# Side-chain edits in a minibinder against a ricin B lectin domain

The starting design is a 71-residue minibinder with three helices, and modelling finds no reliable placement for it on its target, a ricin B lectin domain-containing protein from Rhizoctonia solani. All structures and changes in binding described here are computed, and none has been checked by experiment.

Target sequence: MSTPSSGPYRISQPNDNLLTMQDNLVGSPISILTPTGNPEEQDWHLQNEGGSITLKNLKHNLYAGVEENNEPGAPVVGVAAPFKWKLKAAEPSKFLLYVDGADEPLYLDYSLLKAFPPRTALSPQPGTPWTLQRVE

Starting binder sequence: MSELEREFLEKLEKVREIARKYGLKVDSDDPEEALDWLNENQDKMSVKDMETVYKLIMRMMILARKIKAAQ

A model of the two together, with the target as the first chain:
């Protein structure tokens, strides 16, 4: 199966580092944290759109996206409108998540800007694929 | 000077303009050193300017790789 079905997922990097939305404010950074004890903030409704997906946080009902142009280093934040990500399969349940930038694909990855909790940003390098683990 | 090199220098000047707004200096033209500088100074500037500088530095890293590949 090259494309995940619509439904609830945890989206992770190695060592149980989960894509996390910690508040309901548009423009707030999406972060990466180990399990926080509130799994809905780390659970995402993935909607399969055929050639792309959207990711809506189950606790806050905002999408993972970018507010302005798709640029290297653009922060990935909570946005109100659906935001489409493309997938490239690496292994079963492991995918690169990317968007089209002006000159090249840009990938969901850790930001190089140091912060705690670690934040996400668009990267021109693919990085480590995300594990999409169906919940329920 | 190539188009890539012109864009690189333009982005570097924009980083320096923002830094000067806060009395800060970016002495290096190496994007990795500029990123280290940003990480050391990010709390001294507004969130918006810090994000702008980060995006500029990331663009500079991409341009530097493209310039090297074209040689």
């Amino acid at each position: 199966m090259s494309t995940p079905s619509s439904g609830p997922y945890r989206i992770s990097q190695p060592n149980d580092n989960l894509l996390t939305m910690q508040d309901n404010l548009v423009g707030s950074p999406i972060s990466i944290l180990t399990p926080t004890g509130n799994p809905e903030e780390q659970d995402w409704h993935l909607q399969n759109e055929g050639g792309s997906i959207t990711l809506k946080n189950l606790k806050h009902n905002l999408y993972a996206g970018v507010e302005e142009n798709n640029e290297p280093g653009a922060p990935v934040v909570g946005v109100a409108a659906p935001f489409k990500w493309k997938l490239k399969a690496a292994e079963p349940s492991k995918f690169l998540l990317y968007v089209d930038g002006a000159d090249e694909p840009l990938y969901l990855d850790y930001s190089l800007l140091k912060a705690f909790p670690p934040r996400t940003a668009l990267s021109p390098q693919p990085g480590t694929p995300w594990t999409l683990q169906r919940v329920e | 000077m190539s188009e890539l090199e012109r864009e690189f220098l333009e982005k570097l000047e924009k980083v320096r303009e923002i830094a000067r707004k806060y009395g800060l200096k970016v002495d290096s033209d190496d994007p990795e050193e500029a990123l280290d500088w940003l990480n050391e100074n990010q709390d001294k500037m507004s969130v918006k300017d810090m994000e702008t500088v980060y995006k500029l530095i990331m663009r500079m890293m991409i341009l530097a790789r493209k310039i090297k590949a074209a040689q």

Each variant is made from the running best, initially the starting design, and compared with it. Edits always refer to the binder.

## 1. L38Y

L38Y vs. the running best in predicted binding: advantage to the running best. The edit replaces a leucine in helix 2 with a larger, more polar aromatic residue. Neither design docks convincingly, so contacts cannot explain the loss, and Leu38 stays.

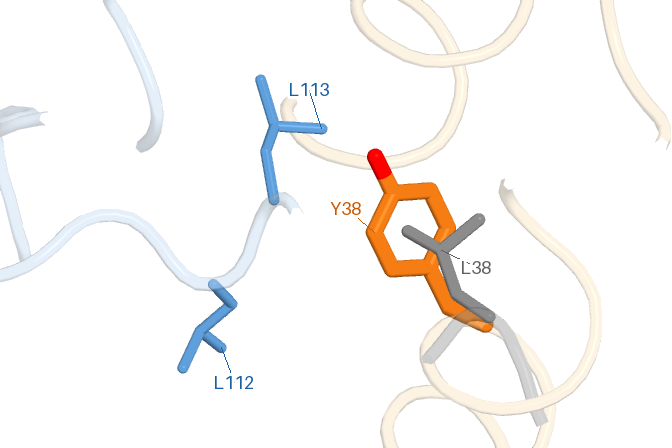
L38Y near target Leu112 and Leu113, with the old binder laid onto the new pose; the old side chain is gray, the new one orange and the target's residues blue. Each close-up shows one of several predicted models, with close polar atoms joined by dashes; the discussion ignores those that don't recur across predictions.

## 2. L35I

L35I is likely a wash. This helix 2 side chain keeps its size and hydrophobicity but now branches closer to the backbone. The starting design has no dependable contacts to compare, and Ile35 only grazes target Leu112, perhaps too lightly to matter. Leu35 is retained.

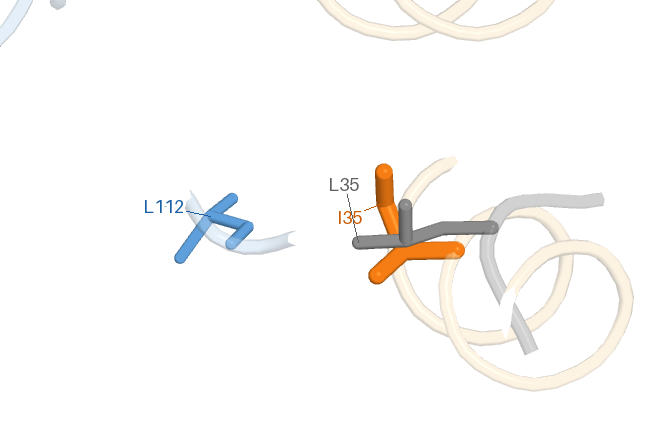
L35I beside target Leu112.

## 3. Y54T

The Y54T variant is predicted to engage the target about as strongly as the running best does. A large aromatic residue in helix 3 becomes small and polar, but the binder's placement is uncertain either way, so the tie says little about this position. Tyr54 stays.

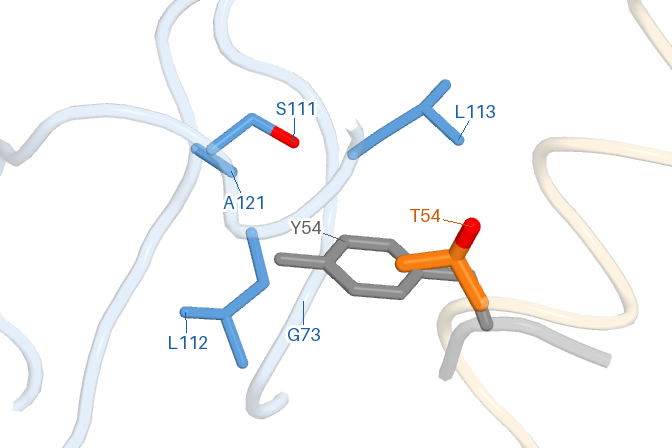
Y54T with target Gly73, Leu112 and Leu113.

## 4. N39E

N39E vs. the running best in computed binding: advantage to the running best. A neutral amide in helix 2 gives way to a longer, negatively charged side chain. With no settled pose before or after, the cause remains open. The edit is dropped.

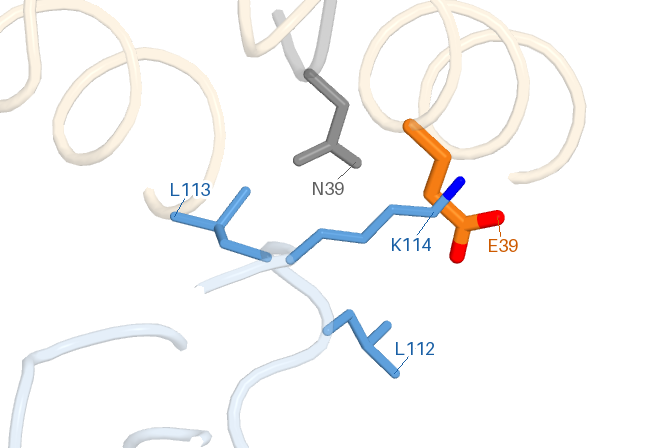
N39E with target Leu112, Leu113 and Lys114.

## 5. E51N

E51N is likely a large improvement. The binder, poorly located with Glu51, now takes up a defined pose in which Asn51 of helix 3 rests against target Pro75. That target loop also carries Glu68 and Glu71, so removing a negative charge may relieve repulsion, and a short neutral amide may be easier to bury beside proline. This variant becomes the running best.

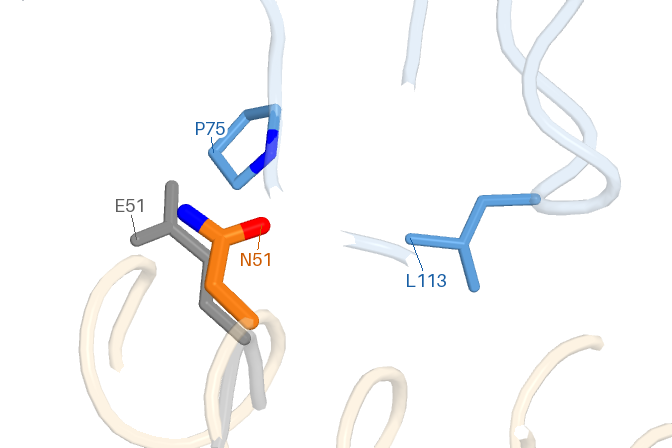
E51N with target Pro75 and Leu113.

## 6. Y54W

The Y54W variant is expected to engage the target far less strongly than the running best does. Binder Tyr54 lies against target Gly73, Leu112 and Leu113 and hydrogen-bonds to the Leu112 backbone. With tryptophan, the defined pose disappears. The bulkier indole probably fits poorly between these target loops and cannot reproduce the hydroxyl's geometry. Tyr54 is kept.

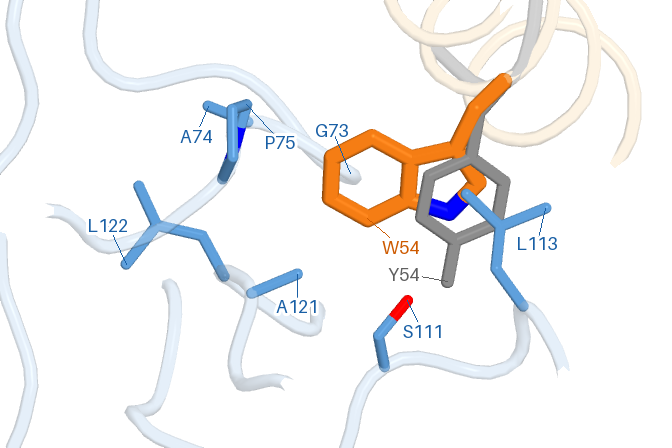
Y54W laid onto the earlier design's pose, with target Gly73, Pro75, Leu113 and Ala121.

## 7. Y54V/R65Y

Y54V/R65Y vs. the running best in predicted binding: a tie. In helix 3, Val54 still meets target Gly73 and Leu113 but gives up the packing and hydrogen bond with Leu112. Binder Arg65 forms a salt bridge with target Glu104, whereas Tyr65 finds no lasting partner. Binder Ile62 also parts from target Pro124. The contacts do not explain why these losses are tolerated, and the effects of the two edits cannot be separated. Neither is carried forward.

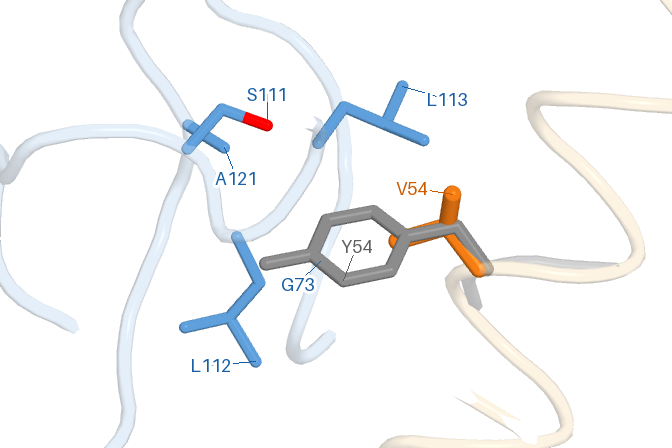
Y54V with target Gly73, Leu112 and Leu113.

## 8. L38W

L38W is likely a major setback. Binder Leu38 makes a hydrophobic contact with target Leu113, while the Trp38 variant cannot be placed reliably. Together with the earlier tyrosine result, this suggests room for an aliphatic side chain but not for a large aromatic ring. Leu38 remains.

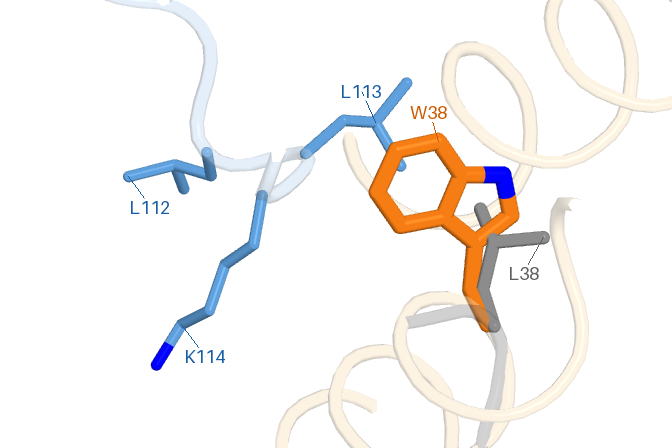
L38W laid onto the earlier design's pose, with target Leu112, Leu113 and Lys114.

## 9. N39D/K55H

The N39D/K55H variant is modelled as engaging the target much less strongly than the running best does. Binder Asn39 hydrogen-bonds to the backbone of target Leu112 and Lys114 and packs against Leu113 and Lys114. Binder Lys55, in helix 3, forms salt bridges with target Glu68 and Glu71 while lying along Glu71, Gly73 and Ala74.

The variant has no clear pose and is discarded. Aspartate lacks the amide's hydrogen-bond donor, and histidine is shorter than lysine and mostly uncharged, so either edit or both could be responsible.

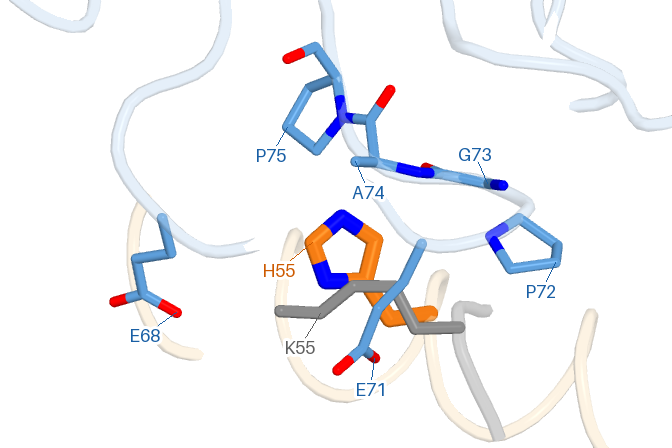
K55H with target Glu68 and the stretch from Glu71 to Pro75.

## 10. N39Y

N39Y vs. the running best in modelled binding: a large advantage to the running best. The hydrogen bonds from binder Asn39 to the target backbone give way to an uncertain placement. Since glutamate also fares worse here, a compact neutral amide seems best matched to the target loop around Leu113. Asn39 stays.

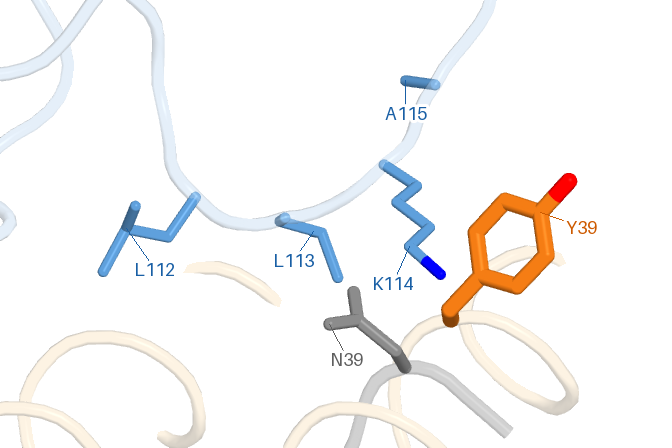
N39Y with target Leu112 through Ala115.

## 11. Y54S

Y54S is likely a severe setback. Serine keeps a hydroxyl, but the binder no longer settles on the target. The side chain is presumably too short to reach the backbone of target Leu112 and offers little nonpolar surface to Gly73 and Leu113, which even valine reaches. The edit is not kept.

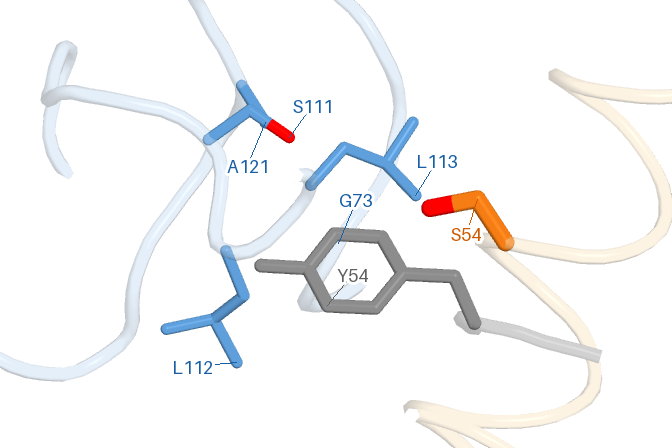
Y54S with target Gly73, Leu112 and Leu113.

## 12. Y54F

The Y54F variant is predicted to engage the target less strongly than the running best does. Phe54 preserves the packing against target Gly73, Leu112 and Leu113 but cannot hydrogen-bond to the Leu112 backbone, and binder Lys55 loses touch with Gly73. The penalty is smaller than for serine, suggesting that packing sustains the pose and the tyrosine hydroxyl adds to it. Tyr54 remains.

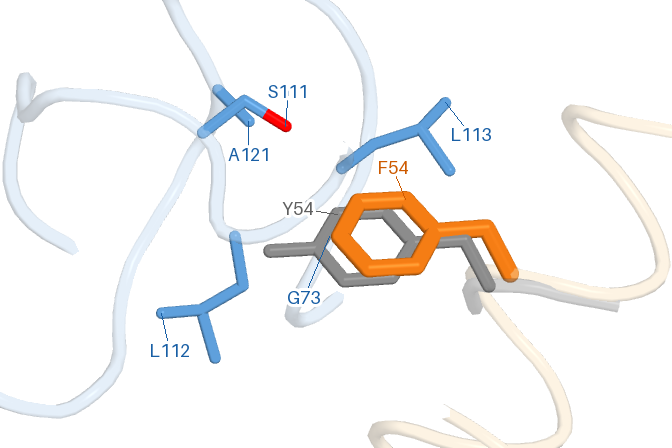
Y54F with target Gly73, Leu112 and Leu113.

## 13. R6E/V47E

R6E/V47E vs. the running best in predicted binding: advantage to the variant. Position 6, in helix 1, makes no persistent target contact with either side chain. Val47 in helix 3 has none either, but Glu47 forms a salt bridge with Arg119 on a target strand. This charge pair is a plausible source of the gain, although neither edit is tested alone. Both enter the running best.

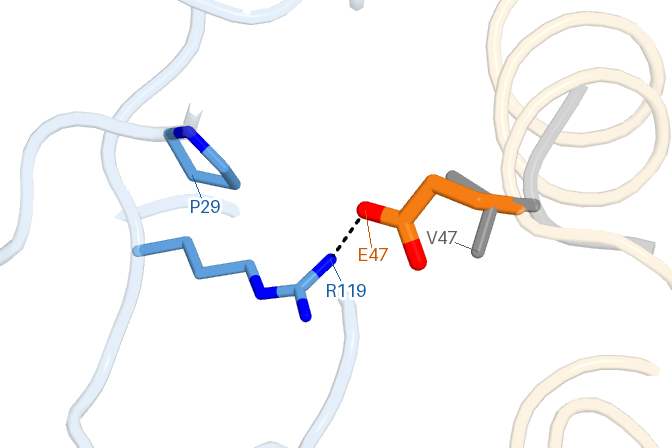
V47E with target Pro29 and Arg119.

## 14. I62V

I62V is likely an improvement. Ile62 in helix 3 sits against target Pro72 and Pro124. Val62 keeps those contacts and adds target Glu104, while binder Met58 now reaches target Leu112. Trimming one carbon may let the helix settle more snugly while still presenting a nonpolar surface to the prolines. Val62 is carried forward.

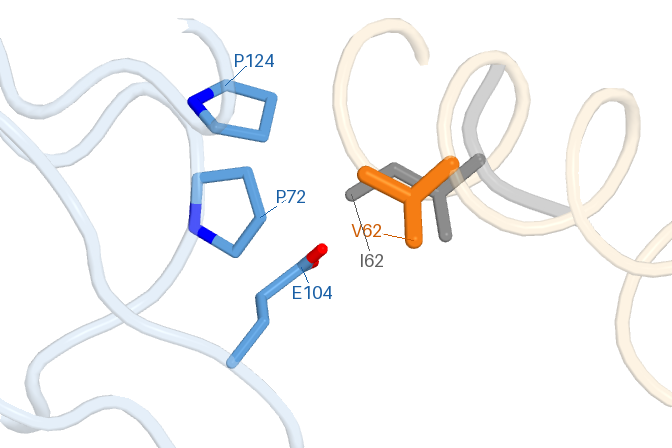
I62V with target Pro72, Glu104 and Pro124.

## 15. K55R

The K55R variant is expected to engage the target far less strongly than the running best does. Arg55 retains the packing on target Glu71, Gly73 and Ala74 and the salt bridge with Glu71, but loses the bridge with Glu68. Positive charge alone is apparently insufficient: lysine's compact ammonium group may fit between the glutamates in a way that the broad guanidinium cannot. Lys55 stays.

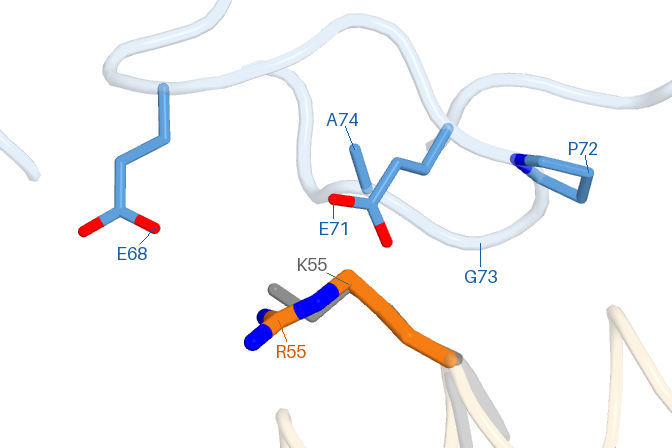
K55R with target Glu68, Glu71, Gly73 and Ala74.

## 16. Q42W/Y54N

Q42W/Y54N is likely a large setback. Gln42 in helix 2 hydrogen-bonds to the backbone of target Lys114, whereas Trp42 leans on target Leu113 and Ala115. Asn54 exchanges the tyrosine's contacts for a hydrogen bond to the backbone of target Gly73. Elsewhere, binder Asn51 regains a contact with target Pro75 that the running best has lost, but binder Met58 and Val62 both leave target Pro124. Lost packing at position 54 would fit the serine result, though Trp42 may also contribute. Both edits are dropped.

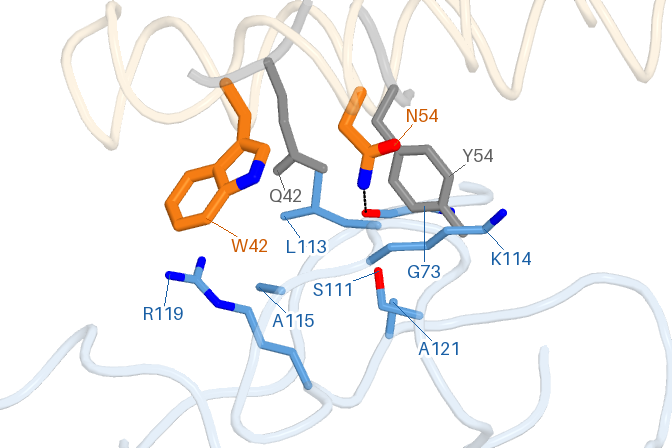
Q42W/Y54N with target Gly73, Leu113, Lys114 and Ala115.

## 17. Q42L

Q42L vs. the running best in computed binding: advantage to the variant. Leu42 gives up the hydrogen bond to the backbone of target Lys114 and packs against that residue instead, while binder Met58 loses its contact with target Leu112. Lysine has a long hydrocarbon stem, and nonpolar contact there may be worth more than a hydrogen bond for which water competes. The edit is kept.

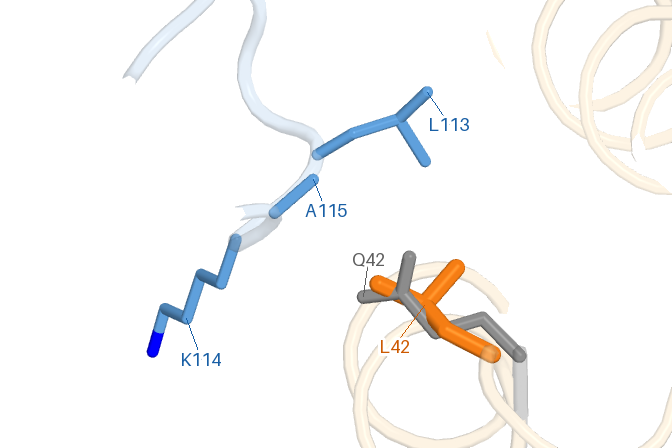
Q42L with target Leu113, Lys114 and Ala115.

## The final design and what the target favors

The overall best design is variant 17, which carries R6E/Q42L/V47E/E51N/I62V. It is predicted to bind far better than the starting design, and its interface is modelled with confidence.

Final binder sequence: MSELEEEFLEKLEKVREIARKYGLKVDSDDPEEALDWLNENLDKMSEKDMNTVYKLIMRMMVLARKIKAAQ

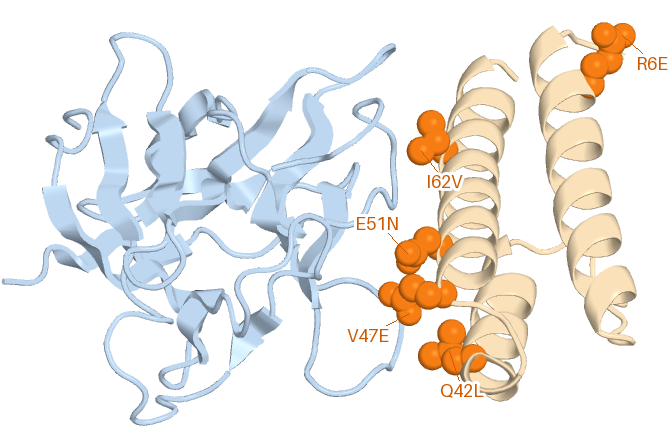
The whole final complex, with the target pale blue, the binder pale orange and the side chains that differ from the start as orange spheres.

The predictions favor a binder whose helices 2 and 3 fit closely against the target's loops. Along target Leu112 to Lys114, they favor leucines at binder positions 35, 38 and 42, with the small amide of Asn39 bonding to the backbone. Binder Met50 adds packing on target Leu113, and Tyr54 spans from that loop to target Gly73, supplying both a ring and a hydrogen bond. Target Pro72 and Pro124 are covered by nonpolar binder Met58 and Val62, with valine preferred to isoleucine.

Around this core, the predictions favor complementary charges: binder Lys55 against target Glu68 and Glu71, and probably binder Glu47 against target Arg119. Binder Arg59 and Lys66 pair with target Asp103, although they, like the methionines, are not varied. At position 51, neutral asparagine is strongly preferred to glutamate, even though it holds no steady contact in the final model.

The predictions disfavor large aromatics at positions 38 and 39, glutamate at 39 and 51, and arginine at 55. At position 54 they disfavor tryptophan, serine and, less severely, phenylalanine, while valine ties in its only test, alongside R65Y. Even conservative edits can weaken predicted binding here when they remove a well-placed hydrogen bond or salt bridge.